The target was a helix-turn-helix protein from Chitinophaga japonensis, or possibly one domain of it. Its site comprised helical surface and adjoining loops, where hydrophobic side chains lay among polar and charged ones. The binder was an antibody Fv. All structures and binding effects reported here were computed, not measured.

Target sequence: MFIRLLFQMKQEERILKDFGKRLKAMREAKGWTQLDLAFPLKSSVSHVSKLENGHSEPGLLMLHRLAAILECTVPDLVKDA

Starting design: VH: QVQLVQSGGGVVQPGRSLKLSCLASGYSINKVLMNWVKQRPGRGLEWIGRIFSKFDQIHYNQDFKDRFTISRDKSKNTLYLQMNSLRPEDTAVYYCARVKNNPIDDWGQGTLVTVSS VL: DIQMTQSPSTLSASVGDRVTITCKASENIDDNLSWYQQKPGKAPKLLIYGASSLQTGVPSRFSGSGSGTDFTLTISSLQPDDFATYYCGQDDSLSATFGQGTKVEVK

This is the structural model for those sequences.
């Protein structure tokens, strides 16, 4: 139980960090600042920063909004290349 | 150096109009959110509205939408507030302000508008 | 519309006191909460953003906490320079809303 929970927590941290890196890459590919993304997202620069650093988990609907705003797909944000 | 320099205030009679100016130096108003904020004497801060020139979007506090208009001149790097049908309760200091990376992080010096007969 | 309510409206304190100001949002704003300081005749100054992040150049005696709807600004040991009015604000990039202010004055 404890060893499995600890492993799961480390995997979750990696998933969020990798998502954050892909999100940042997509934003930078558009030449956008974090404010440029936060504005159409109806959110704050702080929230965008937390997503990109793996400190906030996006919900399913947030993923689809991010993909639409960045003109990419949900797999572009969550899938290993 | 970044700064916001305001002008255009003064004393006006009720029912008249006034246009406030806010000149930005050290950055382009096209890359940030620009705001207007009202503060009546001895009262708190009241957000009027903002413009994000990059996306050509202007958003207003509903209380001001019918009489106040935000605009800008990109070539002069200047933000404007057009105030129409002025009332005594519009007597206030008006601030222009920027959002770049955080909540509002740079404020102009303020412009006093006095509406008095 | 999101409403921001501060408590107290006025607070009397002495140098060295621990000062606590609260701010309540009418709906969940996560950590999109900032604190501003304003002195008479001056523009407001950003102190804290993201509920708890200290703006550059702001003394470490200032701290912020909270998330969701309930937020707190704390001054751990009040200094003479800290007598001022404090405002909380929320900003979702589309709009901003401020609390009504808390005046911290000499006891």
């Amino acid at each position: 139980m404890f060893i499995r929970l600890l492993f799961q927590m480390k995997q979750e941290e990696r998933i969020l960090k990798d998502f954050g890196k892909r999100l940042k890459a997509m934003r930078e590919a558009k030449g956008w600042t974090q404010l440029d993304l936060a504005f159409p997202l109806k959110s704050s620069v702080s929230h965008v920063s937390k997503l990109e650093n793996g400190h906030s988990e996006p919900g399913l609907l947030m993923l689809h909004r991010l993909a639409a705003i960045l003109e990419c797909t949900v797999p572009d944000l969550v899938k290993d290349a | 150096q970044v700064q916001l320099v305001q002008s255009g205030g003064g004393v006006v009679q009720p029912g008249r109009s006034l246009k406030l100016s806010c000149l930005a130096s050290g950055y382009s108003i096209n890359k940030v959110l620009m705001n207007w904020v009202k503060q009546r004497p001895g009262r708190g801060l009241e957000w009027i509205g903002r413009i994000f020139s990059k996306f050509d979007q202007i958003h207003y506090n509903q209380d001001f939408k019918d009489r106040f208009t935000i605009s800008r001149d990109k070539s002069k790097n200047t933000l404007y507030l057009q105030m129409n049908s002025l009332r005594p309760e519009d007597t206030a200091v008006y601030y222009c302000a920027r959002v770049k990376n955080n909540p509002i992080d740079d404020w102009g010096q303020g412009t006093l508008v006095t509406v008095s007969s | 519309d999101i409403q921001m309510t501060q408590s107290p409206s006025t607070l009397s304190a002495s140098v060295g006191d621990r000062v606590t100001i609260t701010c309540k949002a009418s709906e969940n704003i996560d950590d999109n909460l900032s604190w501003y300081q304003q002195k008479p005749g001056k523009a407001p100054k950003l102190l804290i953003y993201g509920a708890s992040s200290l703006q550059t150049g702001v003394p470490s005696r200032f701290s912020g906490s909270g998330s969701g709807t309930d937020f707190t600004l704390t001054i751990s040991s009040l200094q003479p320079d800290d007598f001022a009015t404090y405002y909380c604000g929320q900003d979702d990039s589309l709009s901003a809303t401020f609390g009504q202010g808390t005046k911290v004055e000499v006891k």

Numbering is sequential along each chain. Binder residues are labelled heavy or light, and unlabelled residues belong to the target.

In the starting model, heavy Leu33, Phe52, Phe55 and Gln57 and light Ser93 and Leu94 surrounded Phe39. Heavy Lys54 formed a salt bridge with Asp36, and light Asp31 with Lys50. This design was the initial running best.

The mutant with heavy H59A, V99W and K100F and light L94F was expected to bind far less avidly than the running best. Light Leu94 had rested against Phe39 and Lys42, while the heavy residues had only grazed the target. No reliable complex emerged, leaving the cause unresolved.

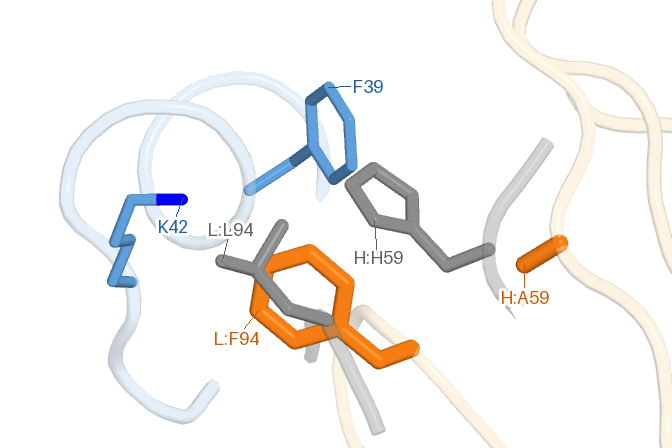
Light L94F and heavy H59A are shown with Phe39 and Lys42, with old side chains gray, new ones orange and target residues blue. These views use one predicted model apiece and draw its polar contacts as dashes; some don't hold up in repeat predictions, and the text doesn't count them.

Heavy Q57M and I58T with light I29V and D30Y seemed to enhance predicted affinity, and became the running best. Heavy Met57 extended the glutamine's Phe39 contact to Pro40 and Lys42, plausibly because its flexible, nonpolar chain suited that surface. Light Tyr30 met Ser46 and hydrogen-bonded to Lys50, where aspartate had made no lasting contact. Heavy Thr58 brushed Phe39, and light Val29 stayed clear. The pose also shifted: heavy Arg50 reached Phe39, heavy Phe52 traded Leu35 for Trp32 and Pro40, and heavy Lys54 lost Asp36.

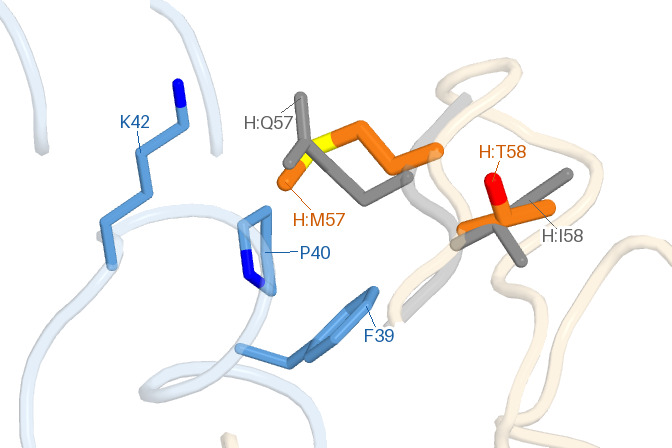
Heavy Q57M and I58T are shown with Phe39, Pro40 and Lys42, the old binder overlaid on the new pose.

Heavy V99I and I104F made for a much worse predicted binder. Heavy Val99 had lain against Leu35, and heavy Ile104 off the interface. The mutant could not be placed reliably, which these contacts did not explain.

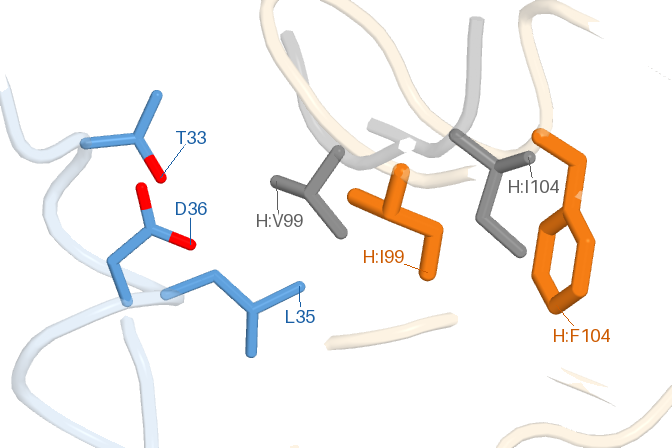
Heavy V99I and I104F are shown with Thr33, Leu35 and Asp36.

With heavy D105G and light L94F, the modelled complex seemed more tightly bound, and both were carried forward. Light Phe94 lay along Lys42, Ser43 and Ser44 instead of the leucine's Phe39, perhaps because a ring covered more of this loop. Heavy position 105 stayed out of contact, but heavy Asn102 gained a hydrogen bond to Gln34.

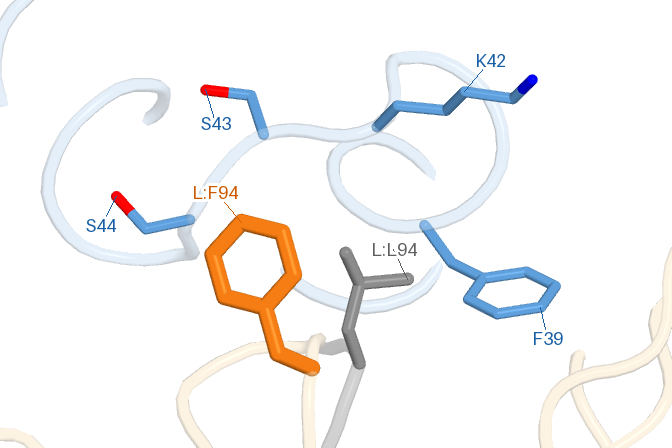
Light L94F is shown with Phe39, Lys42, Ser43 and Ser44.

The mutant with heavy N102Y and light Y30F, D91T and F94L was predicted to bind far less avidly. Heavy Tyr102 merely skimmed Thr33, forfeiting the asparagine's hydrogen bonds to Gln34 and the Leu35 backbone, a likely cost. Light Thr91 loosened contact with Leu35, light Leu94 moved toward Phe39, and light Phe30 kept Ser46. Light Asp92 gained hydrogen bonds to Ser46, while light Ser93 lost one to Ser43.

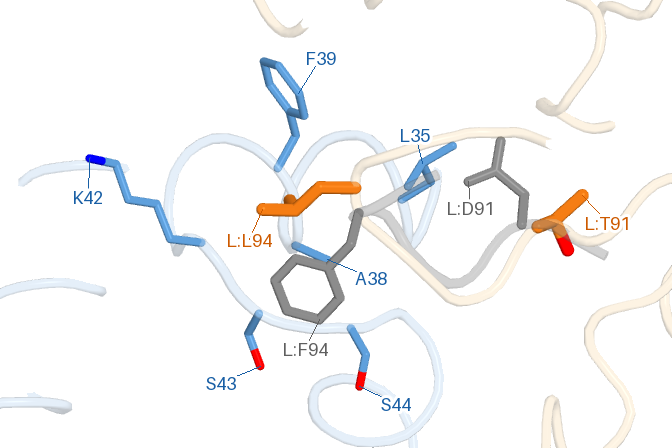
Light F94L and D91T are shown with Leu35, Phe39 and Lys42 through Ser44.

Heavy V99I, P103A and I104F with light D91E appeared to enhance computed affinity, giving a new running best. Heavy Ile99 kept the valine's contacts with Thr33 and Leu35, heavy positions 103 and 104 remained off the target, and light Glu91 touched Leu35 more lightly than aspartate had. Heavy Leu33 gained contact with Asp36. These modest changes explained little. Since V99I and I104F had fared badly earlier, their effect probably depended on neighbouring residues shaping heavy CDR3.

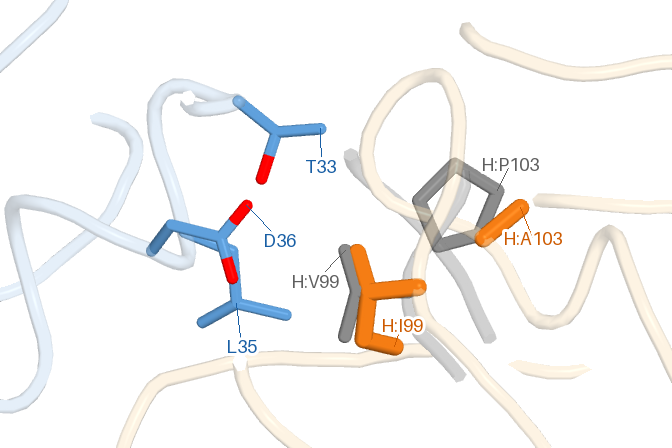
Heavy V99I and P103A are shown with Thr33, Leu35 and Asp36.

Reverting heavy M57Q and light F94L made for a worse predicted binder. Heavy Gln57 kept Phe39 and Pro40 but lost Lys42. Light Leu94 met Phe39 and Lys42, as the phenylalanine by then did. Nearby, light Asp92 lost Ser44 and light Ser93 its bond to Ala38, and new contacts with Asp36 and Val45 apparently did not compensate.

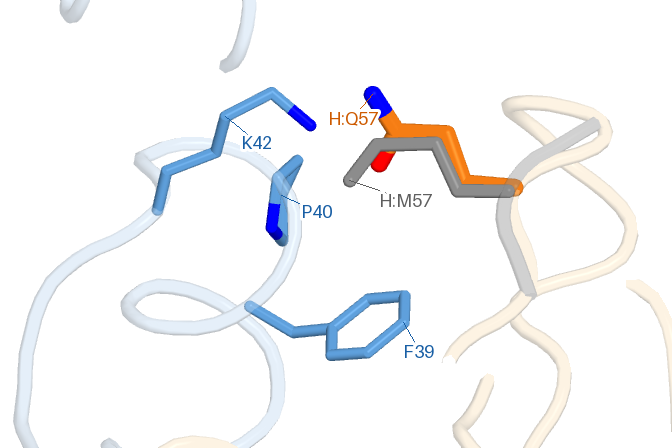
Heavy M57Q is shown with Phe39, Pro40 and Lys42.

With heavy L33H and M57I and light Y30Q and E91I, the computed complex seemed far more loosely bound, and its arrangement was uncertain. Heavy Leu33 had spanned Leu35, Asp36 and Phe39, a largely hydrophobic patch that may have suited histidine poorly. The residues at Pro40 and Ser46 also faced new partners.

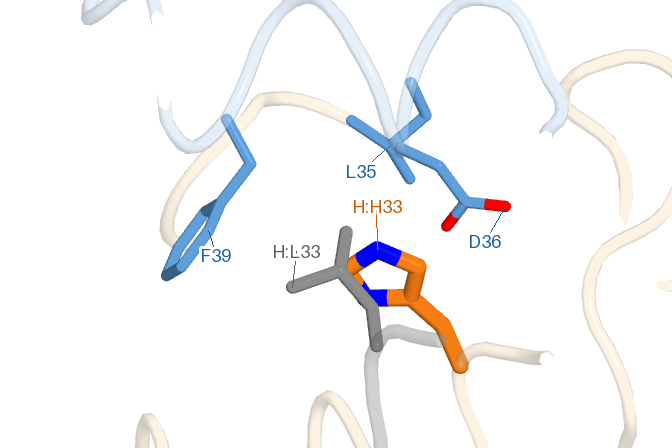
Heavy L33H is shown with Leu35, Asp36 and Phe39.

The mutant with heavy R50H, F52W and I99Y and light S93K was expected to bind far less avidly, and yielded no dependable model. Heavy Arg50 and Phe52 had flanked Phe39, and light Ser93 had hydrogen-bonded to the backbone of Ala38, Phe39 and Ser43. Lysine lacks that short-reaching hydroxyl, and the larger rings may have crowded the site.

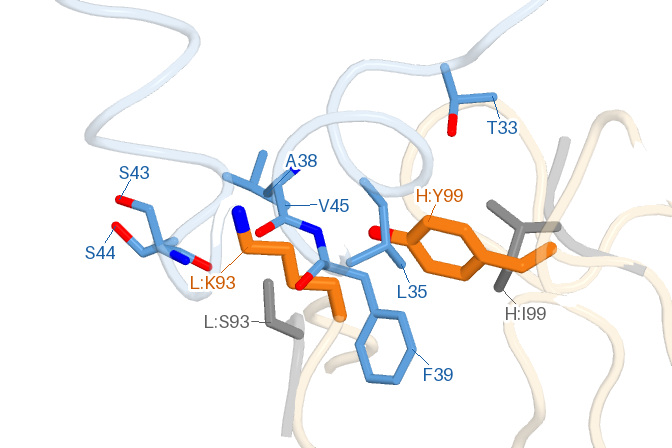
Light S93K and heavy I99Y are overlaid on the earlier pose, with Thr33, Leu35, Ala38, Phe39 and Ser43.

Heavy M57Q, I99V and N102Q with light F94L seemed to diminish predicted affinity sharply, leaving no clear binding mode. Three were reversions. The other lengthened heavy Asn102, possibly displacing the amide that had hydrogen-bonded to Thr33, Gln34 and Leu35.

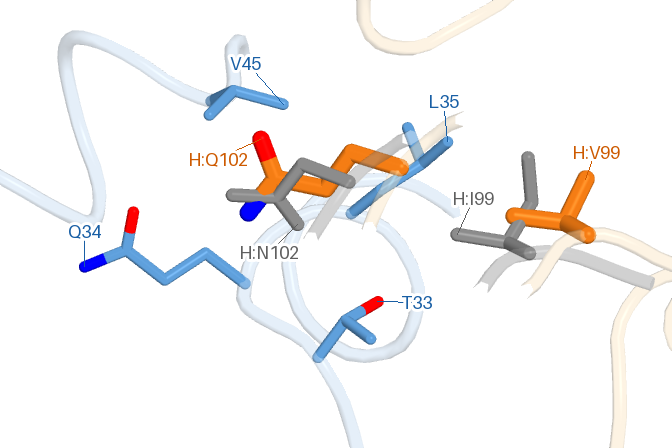
Heavy N102Q and I99V are shown with Thr33, Gln34, Leu35 and Val45.

Heavy F55K and M57L with light N32Y and F94Y made for a much worse predicted binder, without a settled orientation. Heavy Phe55 had contacted Trp32, Pro40 and Ile69, a nonpolar cluster likely to disfavor a charge. Light Asn32 had sat against Val45, where tyrosine would need more room.

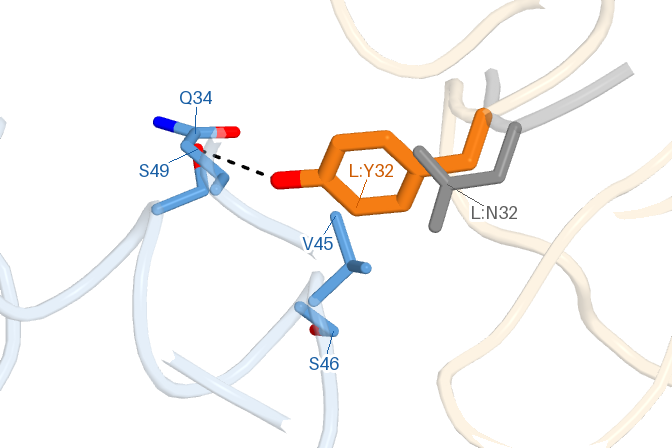
Light N32Y is shown with Gln34, Val45, Ser46 and Ser49.

With heavy K54R, F55Y and I99R and light Y30R, the modelled complex seemed far looser, and its geometry was unresolved. Heavy Lys54 had paired with Glu71 while lying close to the like-charged Lys30. Arginine preserved that charge, but the other heavy mutations brought polar groups toward Ile69 and Leu35, a possible penalty.

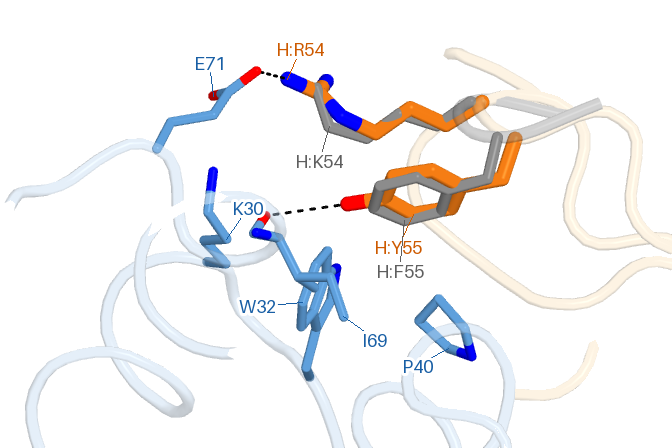
Heavy F55Y and K54R are shown with Lys30, Trp32, Pro40, Ile69 and Glu71.

The mutant with heavy L33R, T58V, I99V and N102F was predicted to bind far less avidly, and could not be positioned with confidence. It put a charge where leucine had met Leu35 and Phe39, and a nonpolar ring where asparagine had bonded to Gln34. Either mismatch could have contributed.

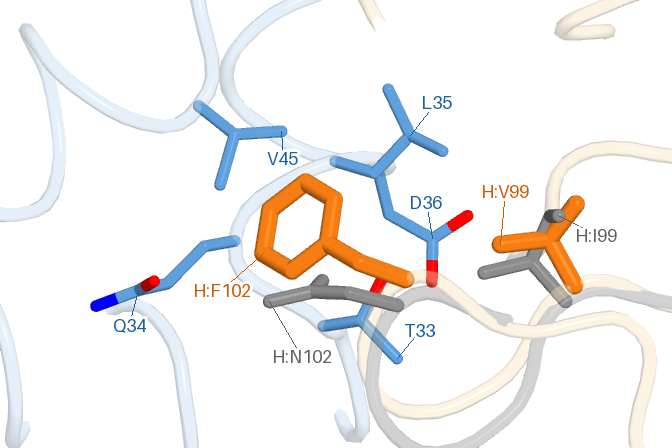
Heavy N102F and I99V are overlaid on the earlier pose, with Thr33 through Asp36 and Val45.

Heavy K54T, I99P and N102L with light S93R appeared to diminish computed affinity greatly, and gave no credible complex. Threonine could not form the Glu71 salt bridge, and proline may have distorted heavy CDR3. The small hydrogen-bonding side chains of heavy Asn102 and light Ser93 were also gone.

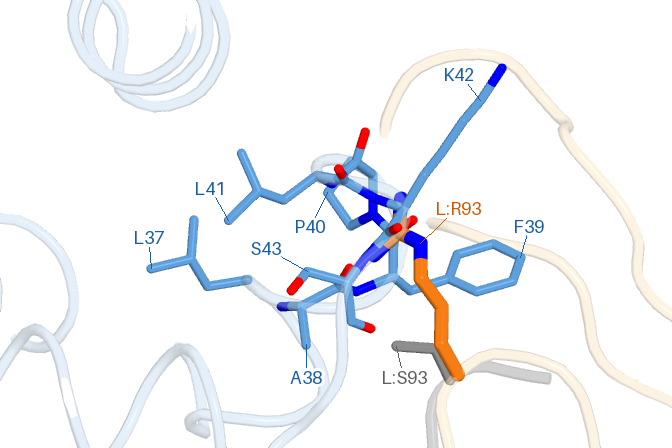
Light S93R is overlaid on the earlier pose, with Leu37 through Ser43.

Heavy K31W and N101Y made for an essentially unchanged predicted binder, and were not carried forward. Heavy position 31 kept its hydrogen bond to Trp32, presumably because it came from the backbone, and heavy position 101 still only grazed Thr33. Heavy Asn102 lost its Thr33 bond without evident cost.

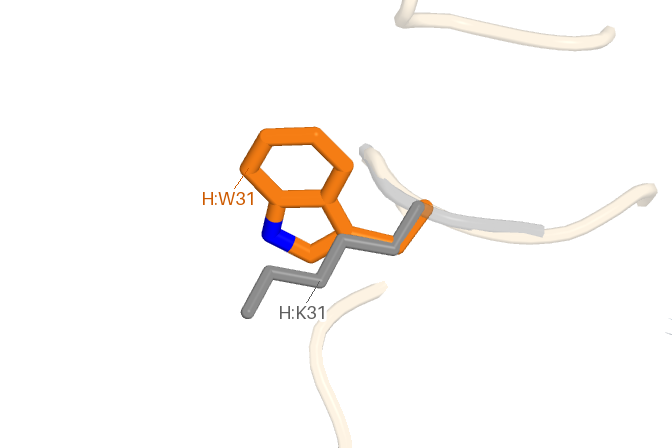
Heavy K31W is shown, with no target residue close enough to be drawn.

With heavy R50W, I99L and N101L and light D92S, the computed complex seemed much more loosely bound, and no trustworthy structure resulted. Heavy Arg50 had contacted Phe39, heavy Ile99 Leu35, and light Asp92 Ser44 and the Val45 backbone. The loss could not be assigned among them.

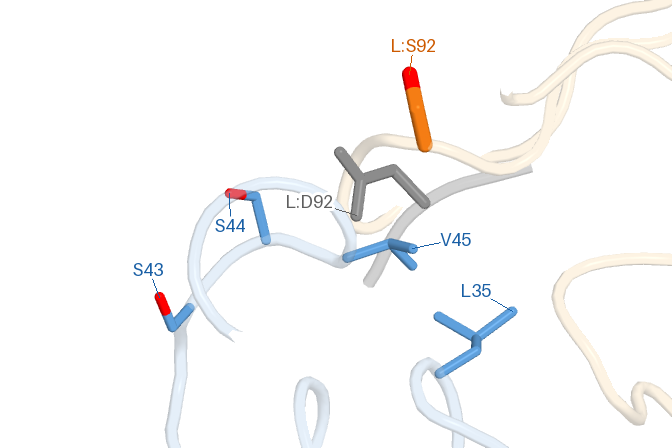
Light D92S is overlaid on the earlier pose, with Leu35, Ser43, Ser44 and Val45.

The mutant with heavy V32A, I99V and K100L and light F94S was expected to bind less avidly. Light Ser94 lost the ring's contacts with Phe39 and Lys42, heavy Val99 lost Thr33, and heavy Ala32 withdrew from the target. Heavy position 100 remained marginal. The backbone hydrogen bonds of heavy Lys31 and Leu33 also vanished, suggesting that the smaller side chains seated the interface less closely.

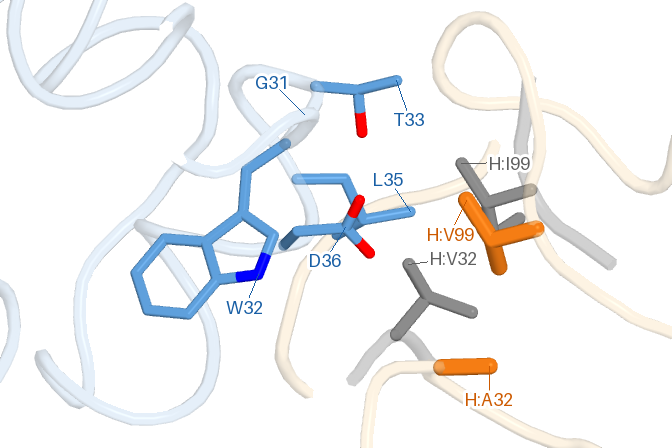
Heavy I99V and V32A are shown with Gly31, Trp32, Thr33, Leu35 and Asp36.

Heavy L33G, R50T and N101R with light Y30S seemed to diminish predicted affinity severely, leaving the binding mode undefined. Three mutations shortened side chains that had covered Leu35, Phe39 and Ser46, probably sacrificing packing.

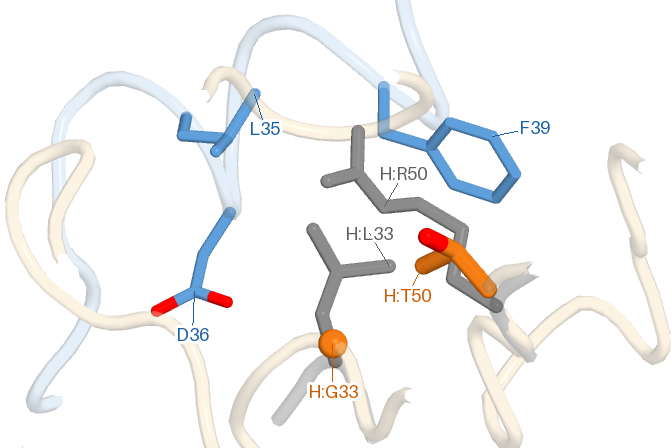
Heavy L33G and R50T are overlaid on the earlier pose, with Leu35, Asp36 and Phe39.

The overall best design carried heavy Q57M, I58T, V99I, P103A, I104F and D105G and light I29V, D30Y, D91E and L94F. It was predicted to bind far better than the starting design, with a confidently modelled interface.

Final design: VH: QVQLVQSGGGVVQPGRSLKLSCLASGYSINKVLMNWVKQRPGRGLEWIGRIFSKFDMTHYNQDFKDRFTISRDKSKNTLYLQMNSLRPEDTAVYYCARIKNNAFGDWGQGTLVTVSS VL: DIQMTQSPSTLSASVGDRVTITCKASENVYDNLSWYQQKPGKAPKLLIYGASSLQTGVPSRFSGSGSGTDFTLTISSLQPDDFATYYCGQEDSFSATFGQGTKVEVK

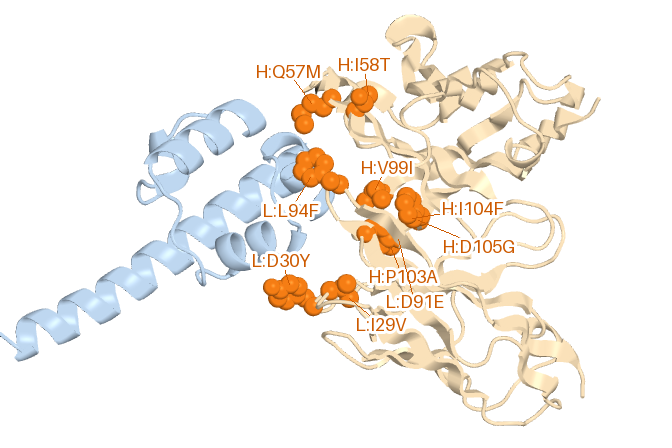
The final complex is shown with the target pale blue, the binder pale orange and side chains differing from the start as orange spheres.

Because mutations were always combined, individual preferences remained inferences. The predictions favored enclosing Phe39 and its neighbours with heavy Leu33, Phe52, Phe55 and Met57 and light Phe94, supported by heavy Arg50 and His59. Leu35 appeared to suit a β-branched aliphatic residue at heavy 99, and Ser46 an aromatic at light 30. The exposed target backbone favored small polar partners, namely heavy Asn102 and light Asp92 and Ser93, while heavy Lys54 complemented Glu71. Heavy 31 and 101 tolerated large rings. The predictions argued against putting charge into the hydrophobic contacts, trimming the side chains around Phe39, or replacing heavy Asn102 or light Ser93 with anything larger.